The starting design is a nanobody with no settled position on its target, a DUF3168 domain-containing protein from Cryobacterium: the prediction cannot say with confidence how the two meet. All structures and outcomes here are computed, and none has been confirmed by experiment.

Target: MTAREQLVTALTAVIPRTWKLVPYQDNLDTLDRVTLVLKQSTISKAPAAPQGAHIVSYLLTLVTPETDAQKAELALDALVDELLFMLDGITWLTWDTATKVQFSDSNMAYDITVEALTRKAK

Starting nanobody: EVQLQASGGGFVQPGGSLRLSCAASGATSNVLLMGWFRQAPGKEREFVSAITGNRIPAHYYADSVKGRFTISRDNSKNTVYLQMNSLRAEDTATYYCAWYISSFSSGGKYYWGQGTQVTVSS

Residues are numbered sequentially along each chain, not by an antibody scheme. Every change is made to the nanobody, and each variant is compared with the parent sequence, the best design so far.

## Variant 1: L32Y/G108I

L32Y/G108I enlarges side chains in CDR1 and CDR3, and ranks worse. Neither this variant nor the parent sequence is placed reliably, so contacts cannot explain the loss.

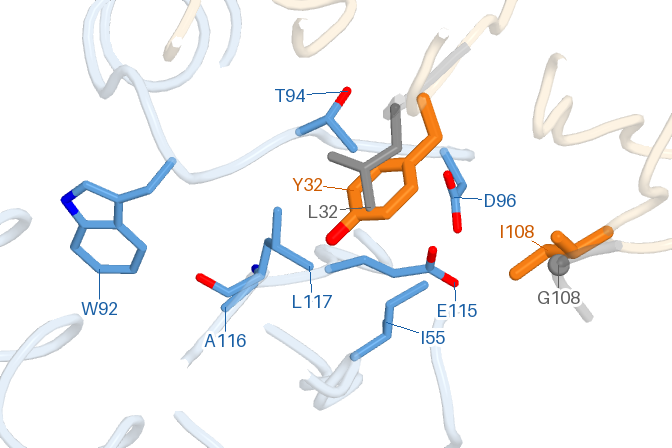
L32Y/G108I with target residues including I55, W92, D96 and E115; old side chains are gray, new ones orange and target residues blue. Dashes in these pictures mark polar contacts in a single prediction; the description keeps to bonds found in a majority of the models.

## Variant 2: Y110F

Y110F removes a hydroxyl from a CDR3 ring, and predicted binding is reduced. The nanobody's position stays uncertain, leaving no trustworthy contacts to compare.

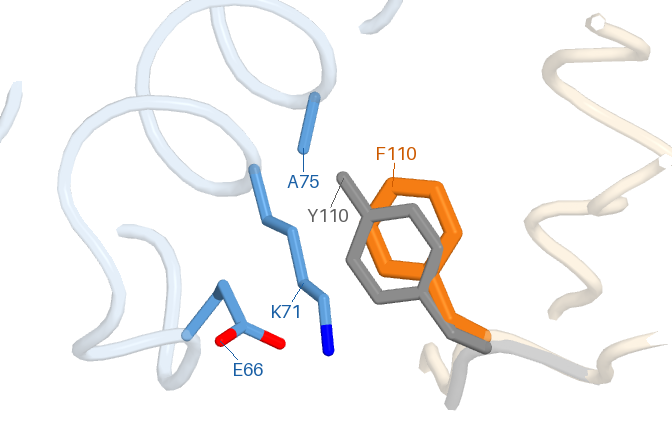
Y110F with target E66, K71 and A75, the old binder overlaid on the new pose.

## Variant 3: Y100L

Trading a CDR3 aromatic ring for a branched hydrocarbon, Y100L, also ranks worse. With no dependable pose, the cause is unclear.

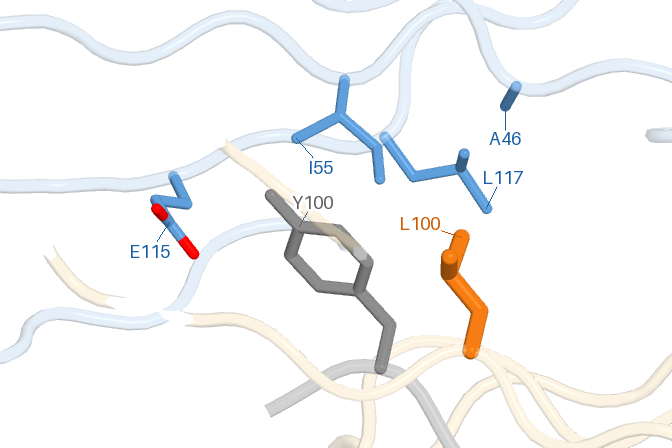
Y100L with target A46, I55, E115 and L117.

## Variant 4: S102R

With S102R in CDR3, predicted binding is reduced. A small polar side chain becomes long and positively charged, but what it faces on the target is unresolved.

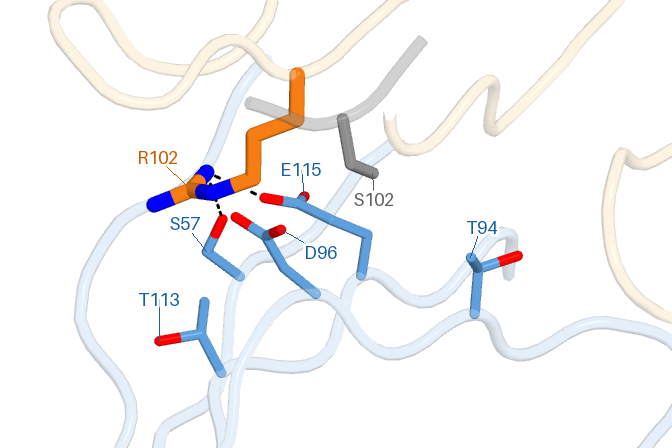
S102R with target S57, T94, D96, T113 and E115.

## Variant 5: I56G/F104Y

The pair I56G/F104Y ranks worse. It removes a CDR2 side chain and adds a hydroxyl in CDR3. The placement remains doubtful, and the two effects cannot be separated.

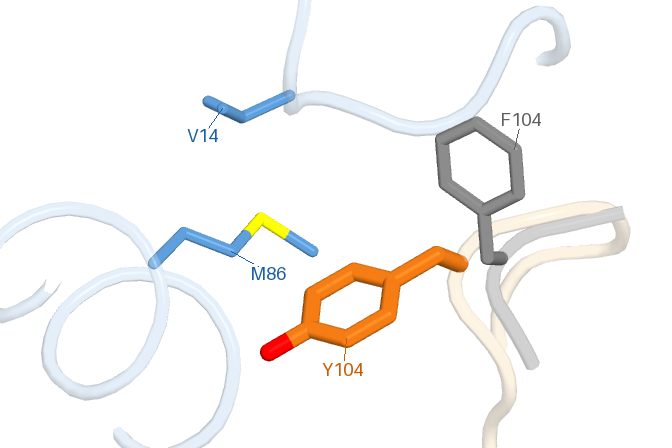
F104Y with target V14 and M86, the old binder overlaid on the new pose.

## Variant 6: N54Y/Y100W

N54Y/Y100W adds aromatic bulk to CDR2 and CDR3, and reduces predicted binding. No clear binding mode emerges, and neither change can be blamed alone.

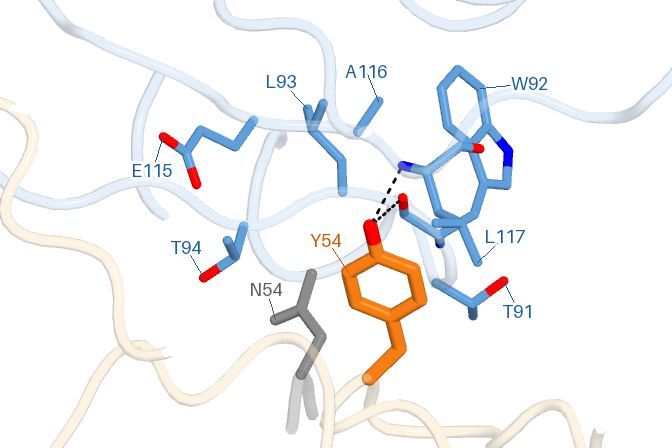
N54Y with target residues including T91, W92, L93 and T94.

## Variant 7: A58V

A58V, a small increase in bulk in CDR2, ranks worse, again without reliable contacts to explain it. The starting design is still the parent sequence.

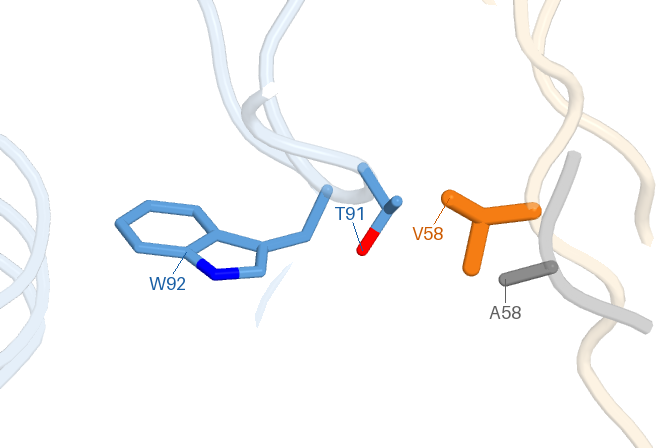
A58V with target T91 and W92.

## Variant 8: T52N/I56N

T52N/I56N puts two asparagines into CDR2, and predicted binding is greatly improved. The nanobody now takes up a well-defined position. Its N52 hydrogen bonds to the backbone of target T91, in a loop, and its N56 to the backbone of target D88, in the adjoining helix.

An asparagine amide can both donate and accept hydrogen bonds, which probably suits this stretch of accessible backbone. This comparison cannot divide the credit between the changes, and both are carried forward.

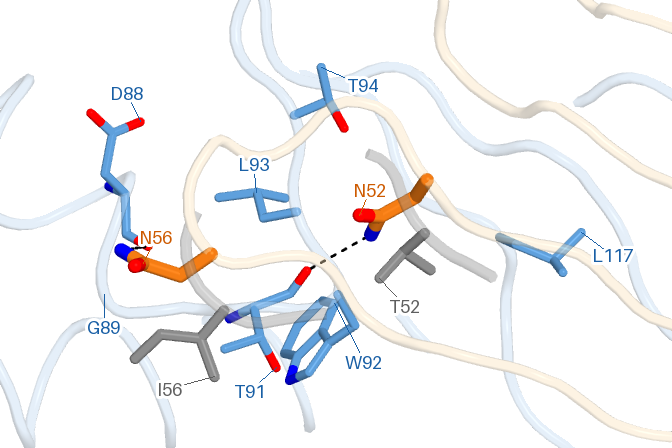
T52N/I56N with target residues including D88, G89, T91 and W92.

## Variant 9: Y110F

Y110F, now made in the new parent sequence, ranks better and is kept. The CDR3 tyrosine rested against target P47, while phenylalanine reaches both P47 and I55. Elsewhere, nanobody L32 gains contact with target D96 and nanobody W112 with target P47, while nanobody F47 leaves target P50.

Losing the hydroxyl plausibly helps the ring settle on a nonpolar patch. The same change ranked worse in variant 2, so its benefit seems to depend on CDR2 first establishing the pose.

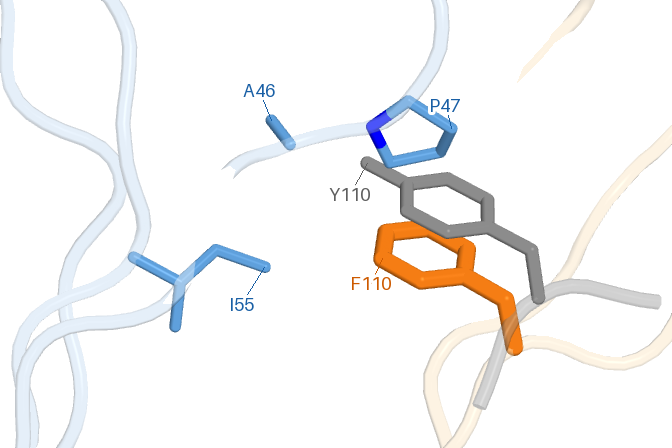
Y110F with target A46, P47 and I55.

## Variant 10: R55Y

Predicted binding is sharply reduced by R55Y in CDR2. The arginine lay against target D88 and formed a salt bridge with it. With tyrosine, the nanobody no longer has a reliable placement. A neutral ring cannot replace that charge pairing, which may have helped hold CDR2 in position.

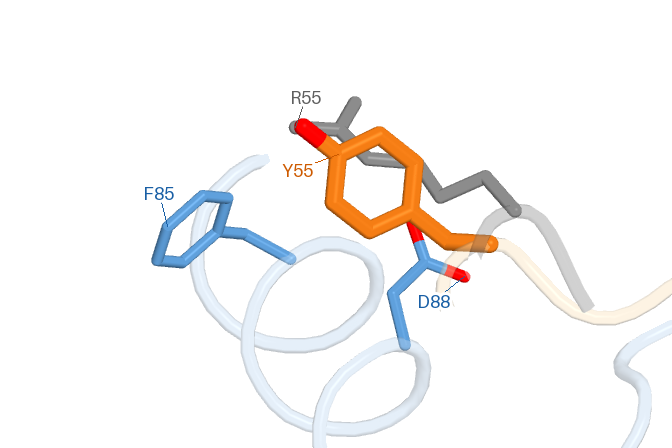
R55Y with target F85 and D88, the variant overlaid on the earlier design's pose.

## Variant 11: Y100R

Y100R in CDR3 ranks far better and becomes part of the parent sequence. Tyrosine packed against target I55. Arginine keeps that contact and also lies against target E115, forming a salt bridge. Packing is lost between nanobody N30 and target D96, and between nanobody L32 and target T94.

Arginine appears to suit these strand residues, offering a hydrocarbon stem to the isoleucine and a positive tip to the glutamate. The leucine and tryptophan tried earlier lack that charge, though they were tested before the pose had settled.

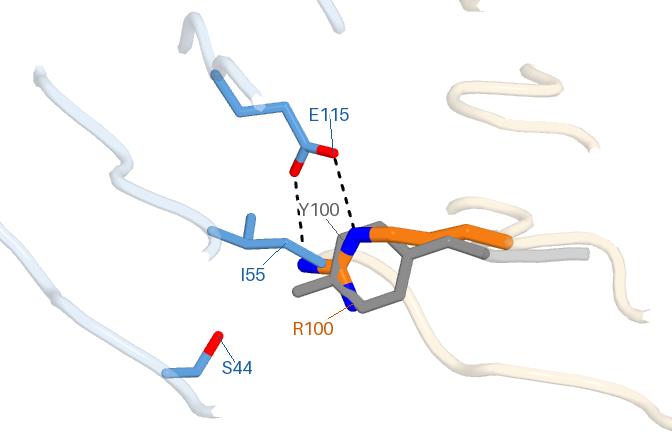
Y100R with target S44, I55 and E115.

## Variant 12: R100K

R100K keeps the positive charge at this CDR3 position but ranks worse. Lysine still touches target E115 and forms the salt bridge, yet loses target I55. Charge alone therefore seems to be only part of what arginine supplies, and R100 stays.

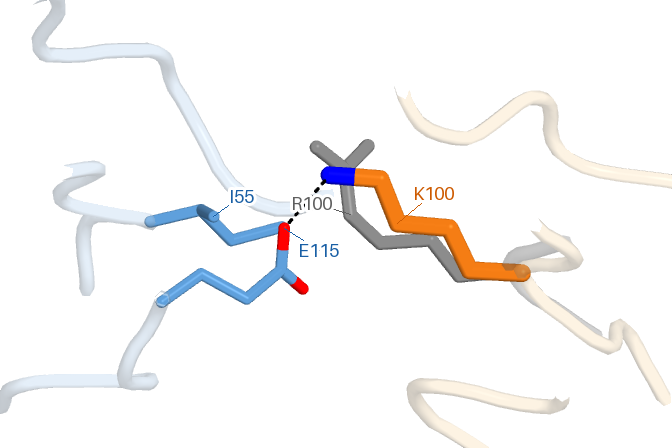
R100K with target I55 and E115.

## Variant 13: N56H

With N56H in CDR2, predicted binding is reduced. Asparagine's hydrogen bond to the backbone of target D88 disappears, and histidine only grazes target D88 and T91. The bulkier ring probably cannot reproduce the amide's geometry. A new contact between nanobody F47 and target A49 does not make up the difference.

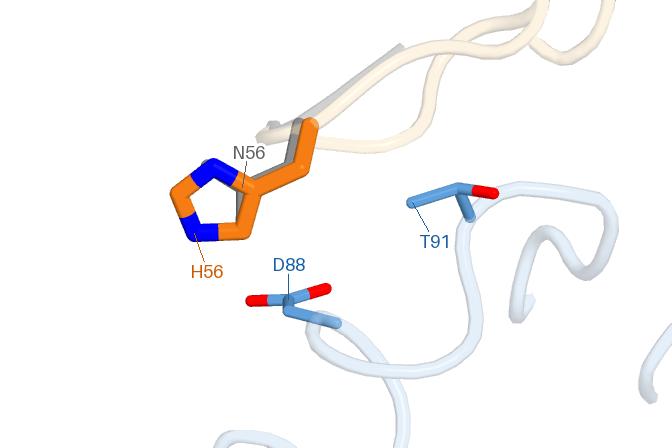
N56H with target D88 and T91.

## Variant 14: N52T

N52T restores the original CDR2 threonine and ranks far worse. Both side chains hydrogen bond to the backbone of target T91, so that contact does not explain the drop.

The differences lie elsewhere. Nanobody N56 loses its bond to the backbone of target D88, and nanobody L32 and R100 stop packing against target E115. In exchange, nanobody N30 bonds to the backbone of target W95, and nanobody R55 gains packing and a backbone hydrogen bond at target F85. N52 may therefore matter for how it seats the surrounding interface.

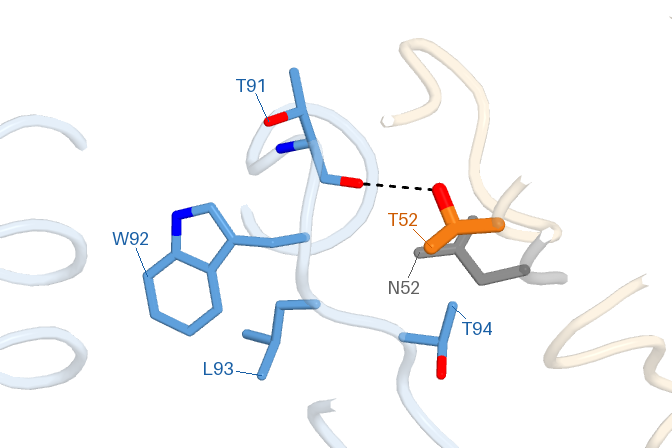
N52T with target T91, W92, L93 and T94.

## Variant 15: P57Y

P57Y in CDR2 greatly reduces predicted binding. Proline made only glancing contact with target T91, yet replacing it leaves the whole pose uncertain. Its rigid ring may shape the loop for neighbouring hydrogen bonds, or tyrosine may be too large here. The contacts do not distinguish these explanations.

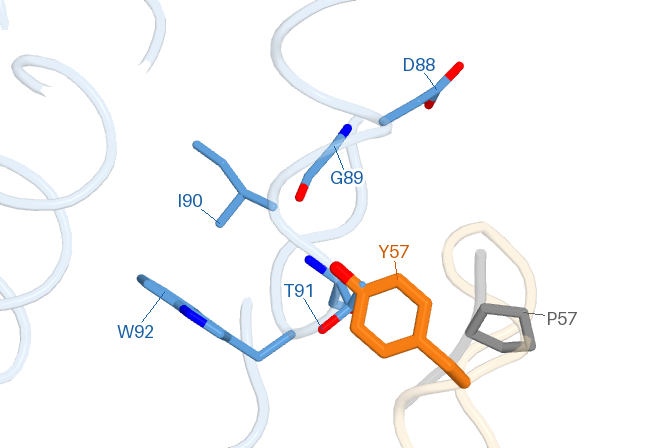
P57Y with target D88, G89, I90, T91 and W92, the variant overlaid on the earlier design's pose.

## The resulting design

The best design is variant 11, which carries T52N/I56N/Y100R/Y110F. It ranks far better than the start, and its interface is predicted with confidence.

Final nanobody: EVQLQASGGGFVQPGGSLRLSCAASGATSNVLLMGWFRQAPGKEREFVSAINGNRNPAHYYADSVKGRFTISRDNSKNTVYLQMNSLRAEDTATYYCAWRISSFSSGGKFYWGQGTQVTVSS

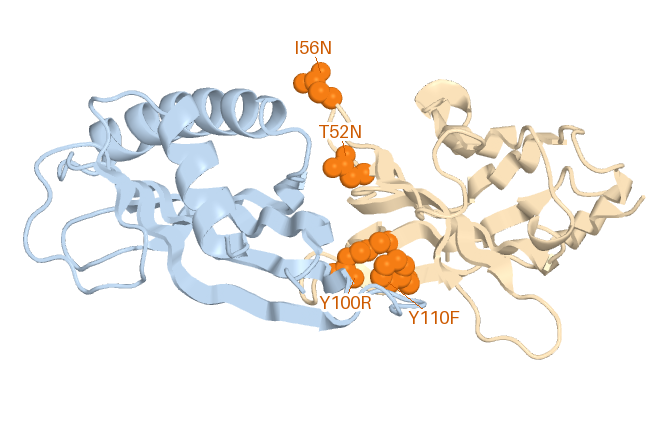
The whole final complex, with the target pale blue, the nanobody pale orange and side chains that differ from the start as orange spheres.

## What this target wants from a binder

The predictions favor compact amides in CDR2, facing the target backbone from D88 to L93. Nanobody N52 bonds to target T91, nanobody N56 to target D88, and the nanobody's unchanged N54 to target D88, I90 and L93. Nanobody A58 adds a backbone-to-backbone bond with target T91 and rests against target W92.

In CDR3, they favor arginine at 100, which spans target I55 and E115, and phenylalanine at 110 against target P47 and I55, once the CDR2 asparagines are present. Unchanged residues fill out the modelled interface. Nanobody N30 and S102 hydrogen bond to target D96, while the nanobody's framework residues F37, R45 and W112 cover the target loop at P47 and A48.

The predictions argue against threonine at nanobody position 52, histidine at 56 and lysine at 100, even though each keeps some of the favored residue's chemistry. They also favor keeping the nanobody's R55 and P57, since tyrosine at either position unsettles the entire predicted pose.